# Recognizing a helical face of a Deinococcus tetratricopeptide repeat protein

A binder that lies against helices must fit a surface where nonpolar and charged side chains stand close together. Covering the nonpolar groups is favorable, but stripping water from a charge is costly unless a partner takes its place. Here the target is a tetratricopeptide repeat protein from Deinococcus, and the binder is a helical miniprotein of 82 residues.

Target sequence: MQSAPSKHAVGSLPTDIVALRISHCRAEHAEGGAQYHLAVRHYRDCLEAAERREDARATQFFALKLAACYDMMGFAEKADEFRALASTDLGDTPLLG

Starting binder: FEAKKRRLIELANELQRLGRQLKASDDPAEQAELIRQIGEVKAKIAEIIDQSPDAFLTLDDPDIVRILNIYFDVSLYAFQLQ

The predicted pose of the binder on its target:
């Protein structure tokens, strides 16, 4: 219900973490059922939230999960993009985000 | 709804126990079995949450936060071993 334009880069709210964690559960459930299109939607929500929270470990985890889902769907180039995201840029962002 | 929360607490406690056993294991066969069991418990948790996602999102409940954090922590560790 909170659709205000001020939801930029603030990830310390309790409801923000709950929403991320619920999206994670739903992503894993969809992935387990081979519903990779659905899993990708939920994992993208997870990744975006992890980035807003500046949680490098979670960001790496969700990027690798996305890569795995895209591999299963046959989208190797997209999978490679997310593997690259997980490998190098998450521990030190040159622009500071 | 209370029954779903009580079930989730039980499943999260089981998941946490399995995660600790996985961390203590040096046997690849035992690790593989623990990862399978973790996957089954995770599926049960997600199934319950998916039945009532709005109710869980509107609760400011530390038990729900704990359940979800255990789910994440164990998922991350198990993934790193694969």

In the starting model, binder helix 2 lies against the target's Cys25 and His29, with salt bridges to Arg26 and Glu28. The following loop meets target Ile22, and helix 3 extends from target Val18 and Arg21 to the region around Phe61 and Phe62.

Every structure, and every gain, loss or tie, is estimated by computation rather than measured. Each trial mutates the best design so far, called the parent, and is compared with it.

## Trial 1: F72L

F72L scores far below the parent. Phe72, on binder helix 3, rests against the target's Arg21, His24, Ala58, Phe61 and Phe62. With leucine, the binder cannot be placed reliably. Leucine is also hydrophobic, so the position probably asks for a particular shape.

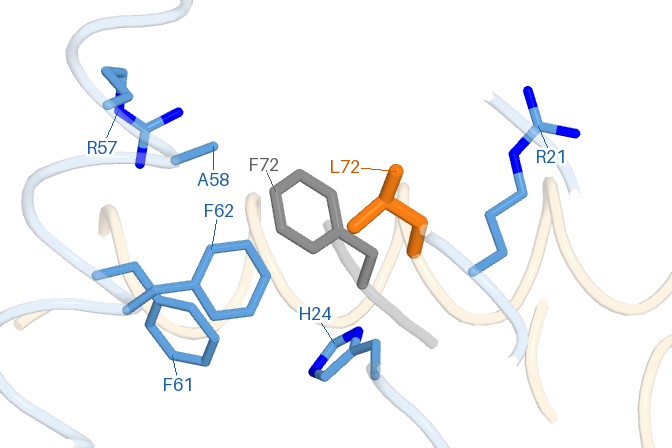
F72L beside target Arg21, His24, Phe61 and Phe62, with the old side chain gray, the new one orange and target residues blue. In every panel, a dashed line is a polar contact in that particular model; the discussion ignores those that don't recur across predictions.

## Trial 2: D50P

With D50P the design scores about level with the parent, which is retained. Asp50, on binder helix 2, forms a salt bridge with target Arg26. Proline trades this for packing against Arg26 and His29, while binder Leu68 loses touch with target Val18. The new packing may offset these losses.

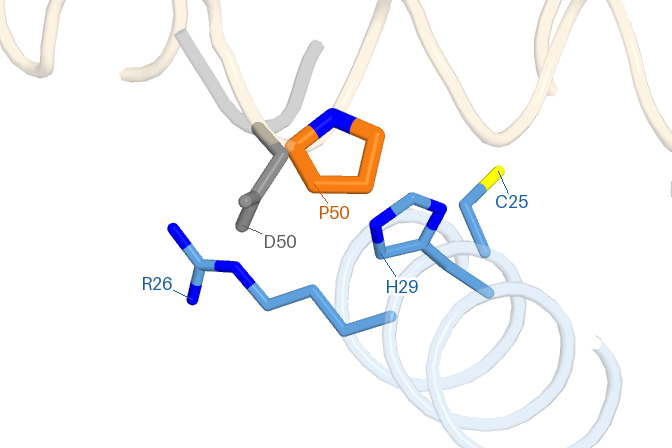
D50P with target Cys25, Arg26 and His29.

## Trial 3: F72H

F72H scores above the parent and is carried forward. Of phenylalanine's target partners, histidine keeps only Arg21 and Phe62, while binder Leu76 gains target Ala58. Histidine preserves a flat aromatic ring, and a smaller, more polar one may better suit a position between an arginine and a phenylalanine.

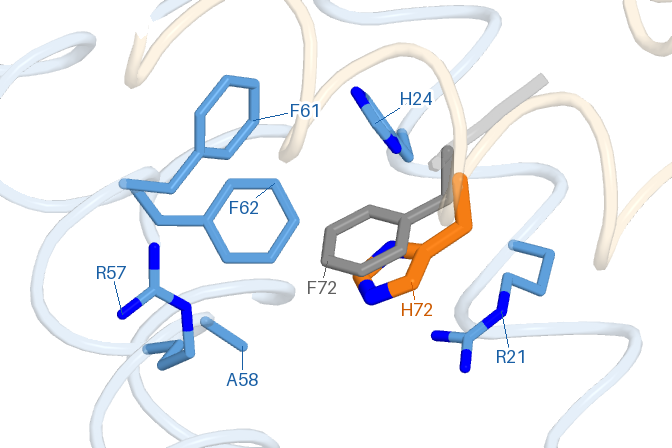
F72H among target Arg21, His24, Ala58, Phe61 and Phe62.

## Trial 4: F79N

The F79N variant scores below its His72 parent. Phe79, near the end of binder helix 3, covers target Phe61 and Leu64, whereas asparagine reaches only Phe61. A small amide is probably a poor cover for this nonpolar patch, and new contacts from binder Leu59 to target Thr15 and Val18 do not compensate.

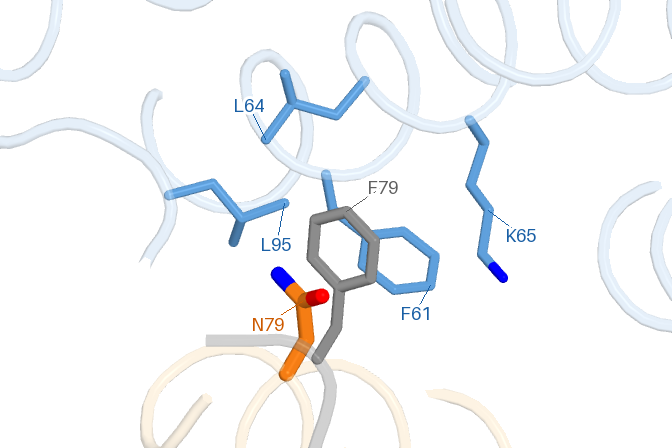
F79N facing target Phe61, Leu64 and Lys65.

## Trial 5: L68D

L68D puts the design far below the parent. Leu68, on binder helix 3, nestles among target Val18, Arg21 and Ile22, and the aspartate variant has no dependable bound arrangement. Although an arginine is nearby, the cost of burying a carboxylate against valine and isoleucine likely dominates.

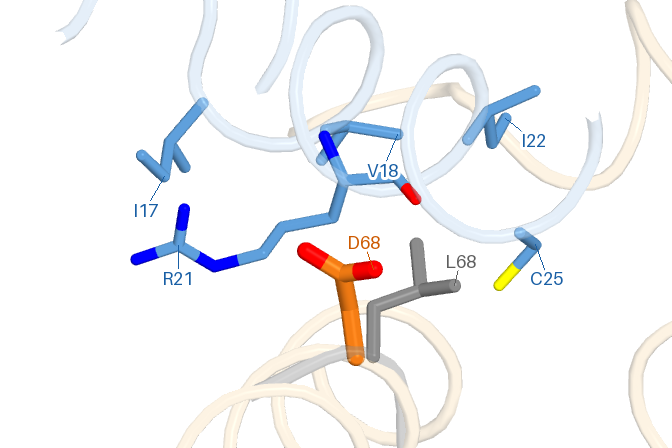
L68D, overlaid on the parent's pose, with target Val18, Arg21 and Ile22.

## Trial 6: Y71R+L76E

Together, Y71R+L76E score far below the parent. On binder helix 3, Tyr71 lies against target His24 and Cys25, and Leu76 against Ala58 and Phe61. Arg71 keeps Cys25 and forms a salt bridge with target Glu28, while Glu76 touches target Arg57 in place of leucine's partners. The added charge pair apparently cannot repay the lost packing, though the two mutations' effects cannot be separated.

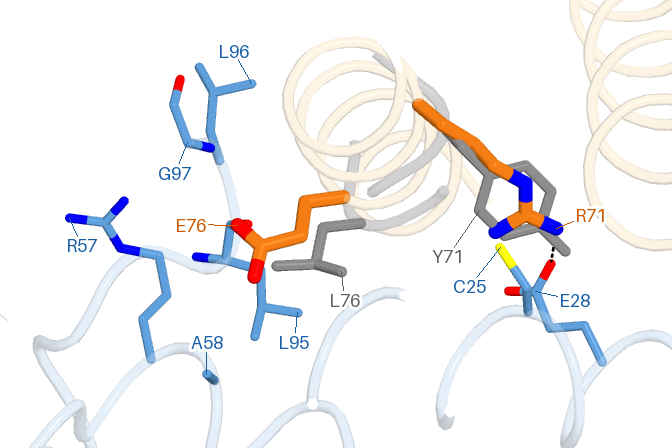
Y71R+L76E with target Cys25, Glu28, Arg57 and Ala58.

## Trial 7: F56Y

F56Y scores below the parent. Phe56, in the binder's loop, only grazes target Val18 and Ile22. Tyrosine makes no persistent contact, although binder Asp54 gains a salt bridge with target Arg26. These changes do not clearly explain the decline.

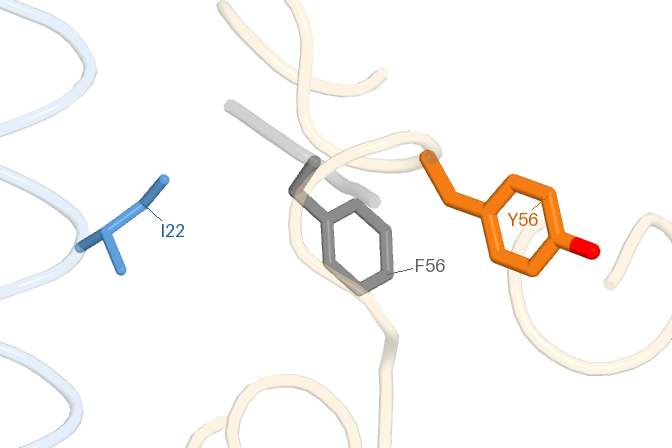
F56Y near target Ile22.

## Trial 8: K42T+L76K

The pair K42T+L76K falls far below the parent. Lys42, on binder helix 2, normally pairs with target Glu28, and binder Leu76 covers target Ala58 and Phe61. The variant yields no trustworthy complex. Removing the salt bridge, placing a charge on a nonpolar patch, or both could be responsible.

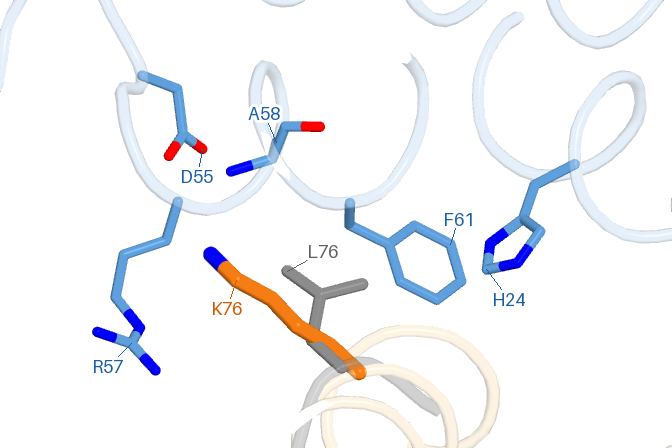
L76K, overlaid on the parent's pose, with target Arg57, Ala58 and Phe61.

## Trial 9: A46H

With A46H the design scores below the parent. The methyl group of Ala46, on binder helix 2, fits against target Cys25 and His29. Histidine keeps both and adds Glu28, but binder Glu47 loses its contact with target His29. The larger side chain may disturb the close approach of the helices.

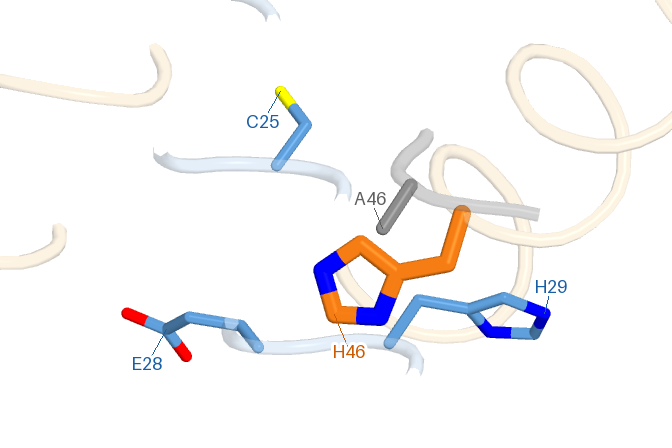
A46H opposite target Cys25, Glu28 and His29.

## Trial 10: L76Y

L76Y on its own scores far below the parent. Binder Leu76 touches target Ala58 and Phe61; tyrosine retains Phe61 but exchanges Ala58 for Arg57. Its long, rigid ring may not fit where leucine does. A need for a compact nonpolar group would also agree with both double mutants that placed a charge here.

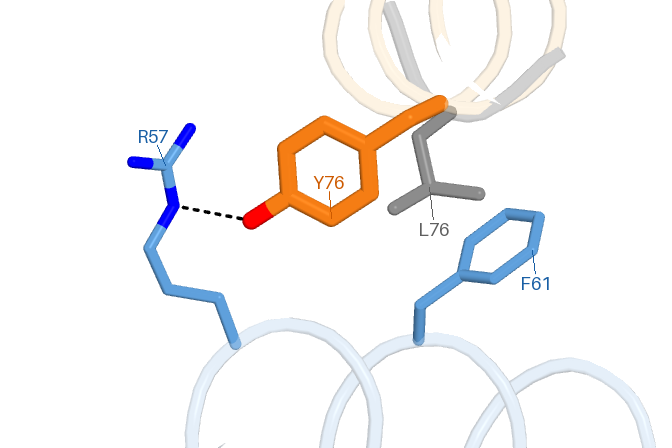
L76Y with target Arg57 and Phe61, the parent binder overlaid on the variant's pose.

## Trial 11: A55S

A55S comes in below the parent. Neither alanine nor serine at this binder loop position holds a lasting contact with the target. Elsewhere, binder Asp54 gains a salt bridge to target Arg26, and binder Tyr71 reaches target Glu28. The contacts leave the loss unexplained.

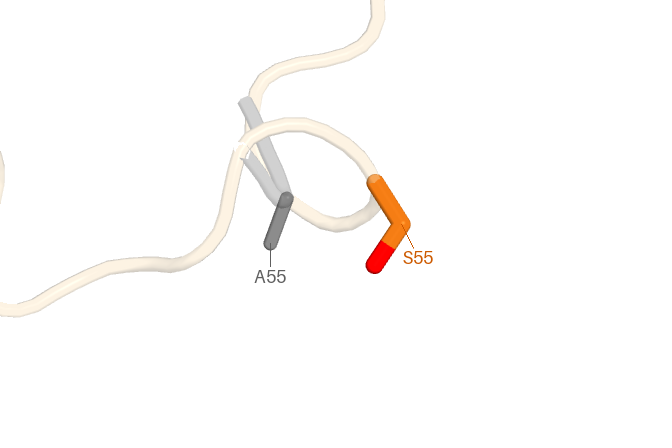
A55S, with no target residue close enough to be drawn.

## Trial 12: K42Y

The K42Y variant scores far below the parent. Tyrosine cannot replace the salt bridge from binder Lys42 to target Glu28, and the binder's placement becomes uncertain. This single mutation suggests that the charge pair matters, in keeping with K42T+L76K, although the ring's bulk may also contribute.

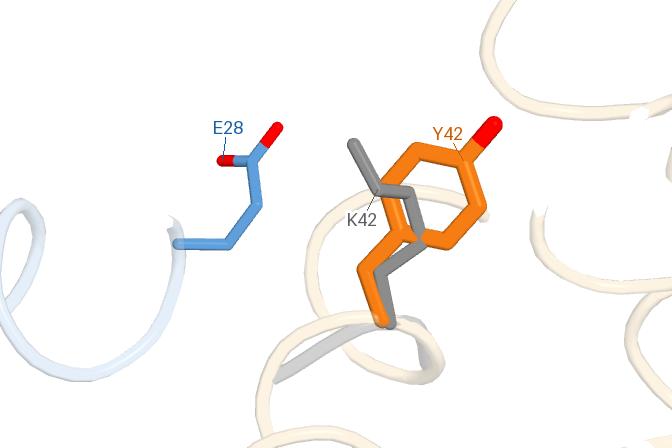
K42Y beside target Glu28.

## Trial 13: H72V

H72V drops the design far below the parent. Binder His72 sits against target Arg21 and Phe62, and with valine no convincing bound model emerges. Both aliphatic residues tried here fare much worse than the aromatic ones they replace, which points to a preference for a flat ring.

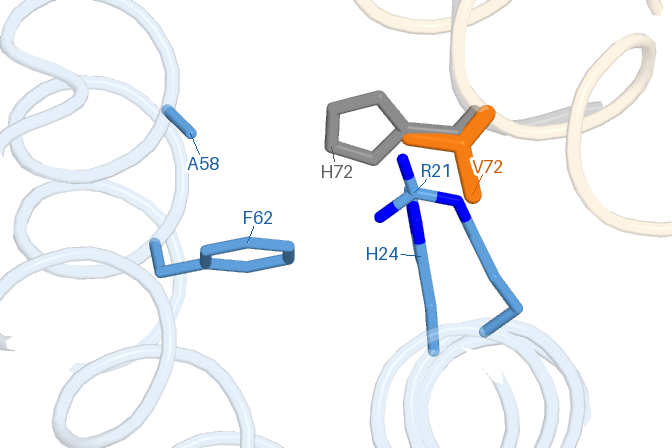
H72V among target Arg21, His24, Ala58 and Phe62.

## Trial 14: A46L

A46L scores far below the parent. Leucine touches the same target residues as alanine, Cys25 and His29, yet binder Glu47 and Asp50 both lose contact with His29. As with histidine, extra bulk seems to hold the neighboring part of helix 2 away from the target.

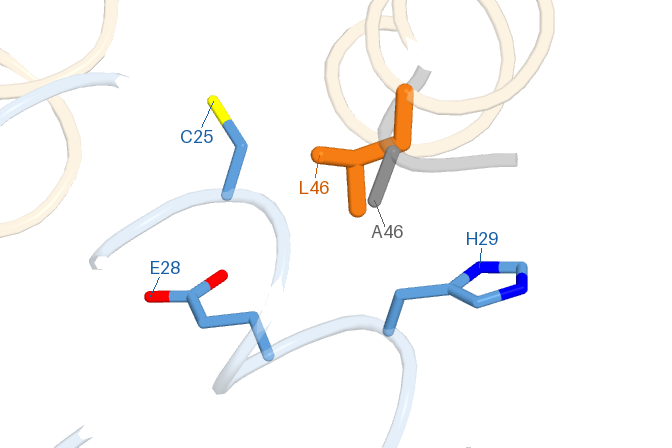
A46L opposite target Cys25, Glu28 and His29.

## Trial 15: P62I+L68K

Combining P62I+L68K leaves the design far below the parent. Pro62, early in binder helix 3, has no regular target partner, whereas Leu68 engages target Val18, Arg21 and Ile22. The variant cannot be positioned with any assurance. A lysine beside Arg21 and two nonpolar residues is a plausible cause, echoing L68D, but losing the proline may matter too.

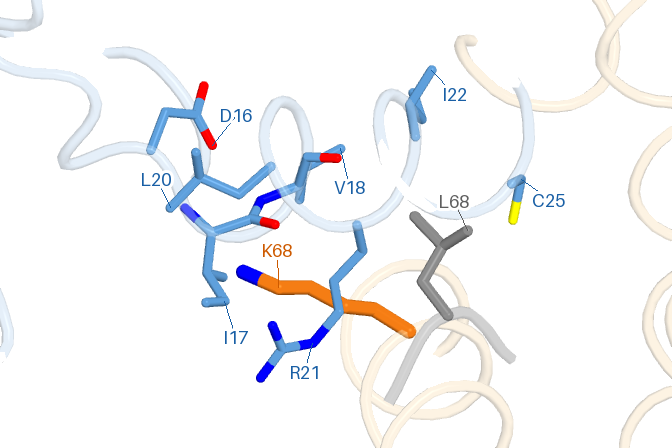
L68K, overlaid on the parent's pose, with target Val18, Arg21 and Ile22.

## Trial 16: L57R

L57R scores above the parent and joins F72H in the design carried forward. In the binder's loop, Leu57 touches target Val18, Ala19 and Ile22; arginine keeps Ala19 and Ile22 and forms no salt bridge with the target. Its hydrocarbon stem may supply the packing while its charged tip stays in water, but the contacts alone do not explain the gain.

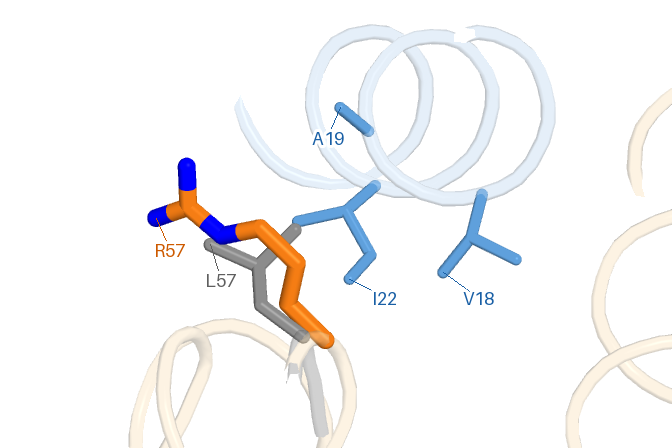
L57R with target Val18, Ala19 and Ile22.

## Trial 17: F1N+E47A

F1N+E47A scores above the parent, and both mutations are kept. The binder's first residue has no sustained target contact in either form. On helix 2, Glu47 leans on target His29, which alanine only brushes. Removing a nonpolar group from the terminus could help, as could alanine's preference for helices, but neither mutation is tested alone.

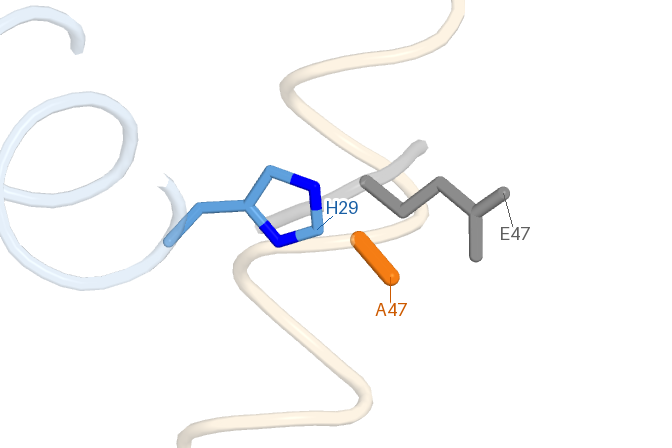
E47A beside target His29.

## The resulting design: F1N+E47A+L57R+F72H

The best design overall carries F1N+E47A+L57R+F72H. It scores far above the starting binder, and its interface is predicted with confidence.

Final binder: NEAKKRRLIELANELQRLGRQLKASDDPAEQAELIRQIGEVKAKIAAIIDQSPDAFRTLDDPDIVRILNIYHDVSLYAFQLQ

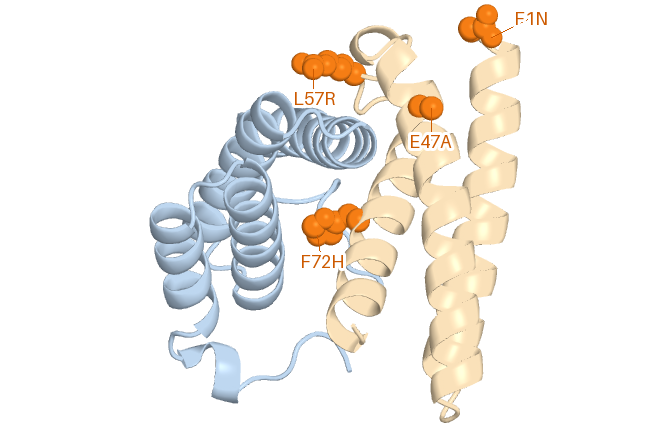
The whole final complex, with the target pale blue, the binder pale orange and the side chains changed by F1N+E47A+L57R+F72H as orange spheres.

## What this target wants from a binder

The predictions favor a largely nonpolar face on binder helix 3: Leu68 against target Arg21 and Ile22, Leu76 against Ala58 and Phe61, and Phe79 over Phe61, Leu64 and Lys65. At binder position 72 they favor a flat ring beside target Arg21 and Phe62, with histidine ahead of phenylalanine. Binder Asn69 hydrogen-bonds to target Arg21, and binder Tyr71 covers target His24 and Cys25, though neither contribution is isolated.

On helix 2, the favored arrangement is a small Ala46 flanked by Lys42 and Asp50, which pair with target Glu28 and Arg26 respectively. The lysine appears the more important, since proline can replace the aspartate with little change. In the loop, arginine is preferred to leucine at binder position 57, next to target Ile22, and Ala55 and Phe56 are preferred to their hydroxyl-bearing counterparts.

For predicted binding, the binder changes to avoid are added bulk at 46, loss of the lysine at 42, an aliphatic residue at 72, a charge at 68, tyrosine or probably a charge at 76, and a small polar residue at 79.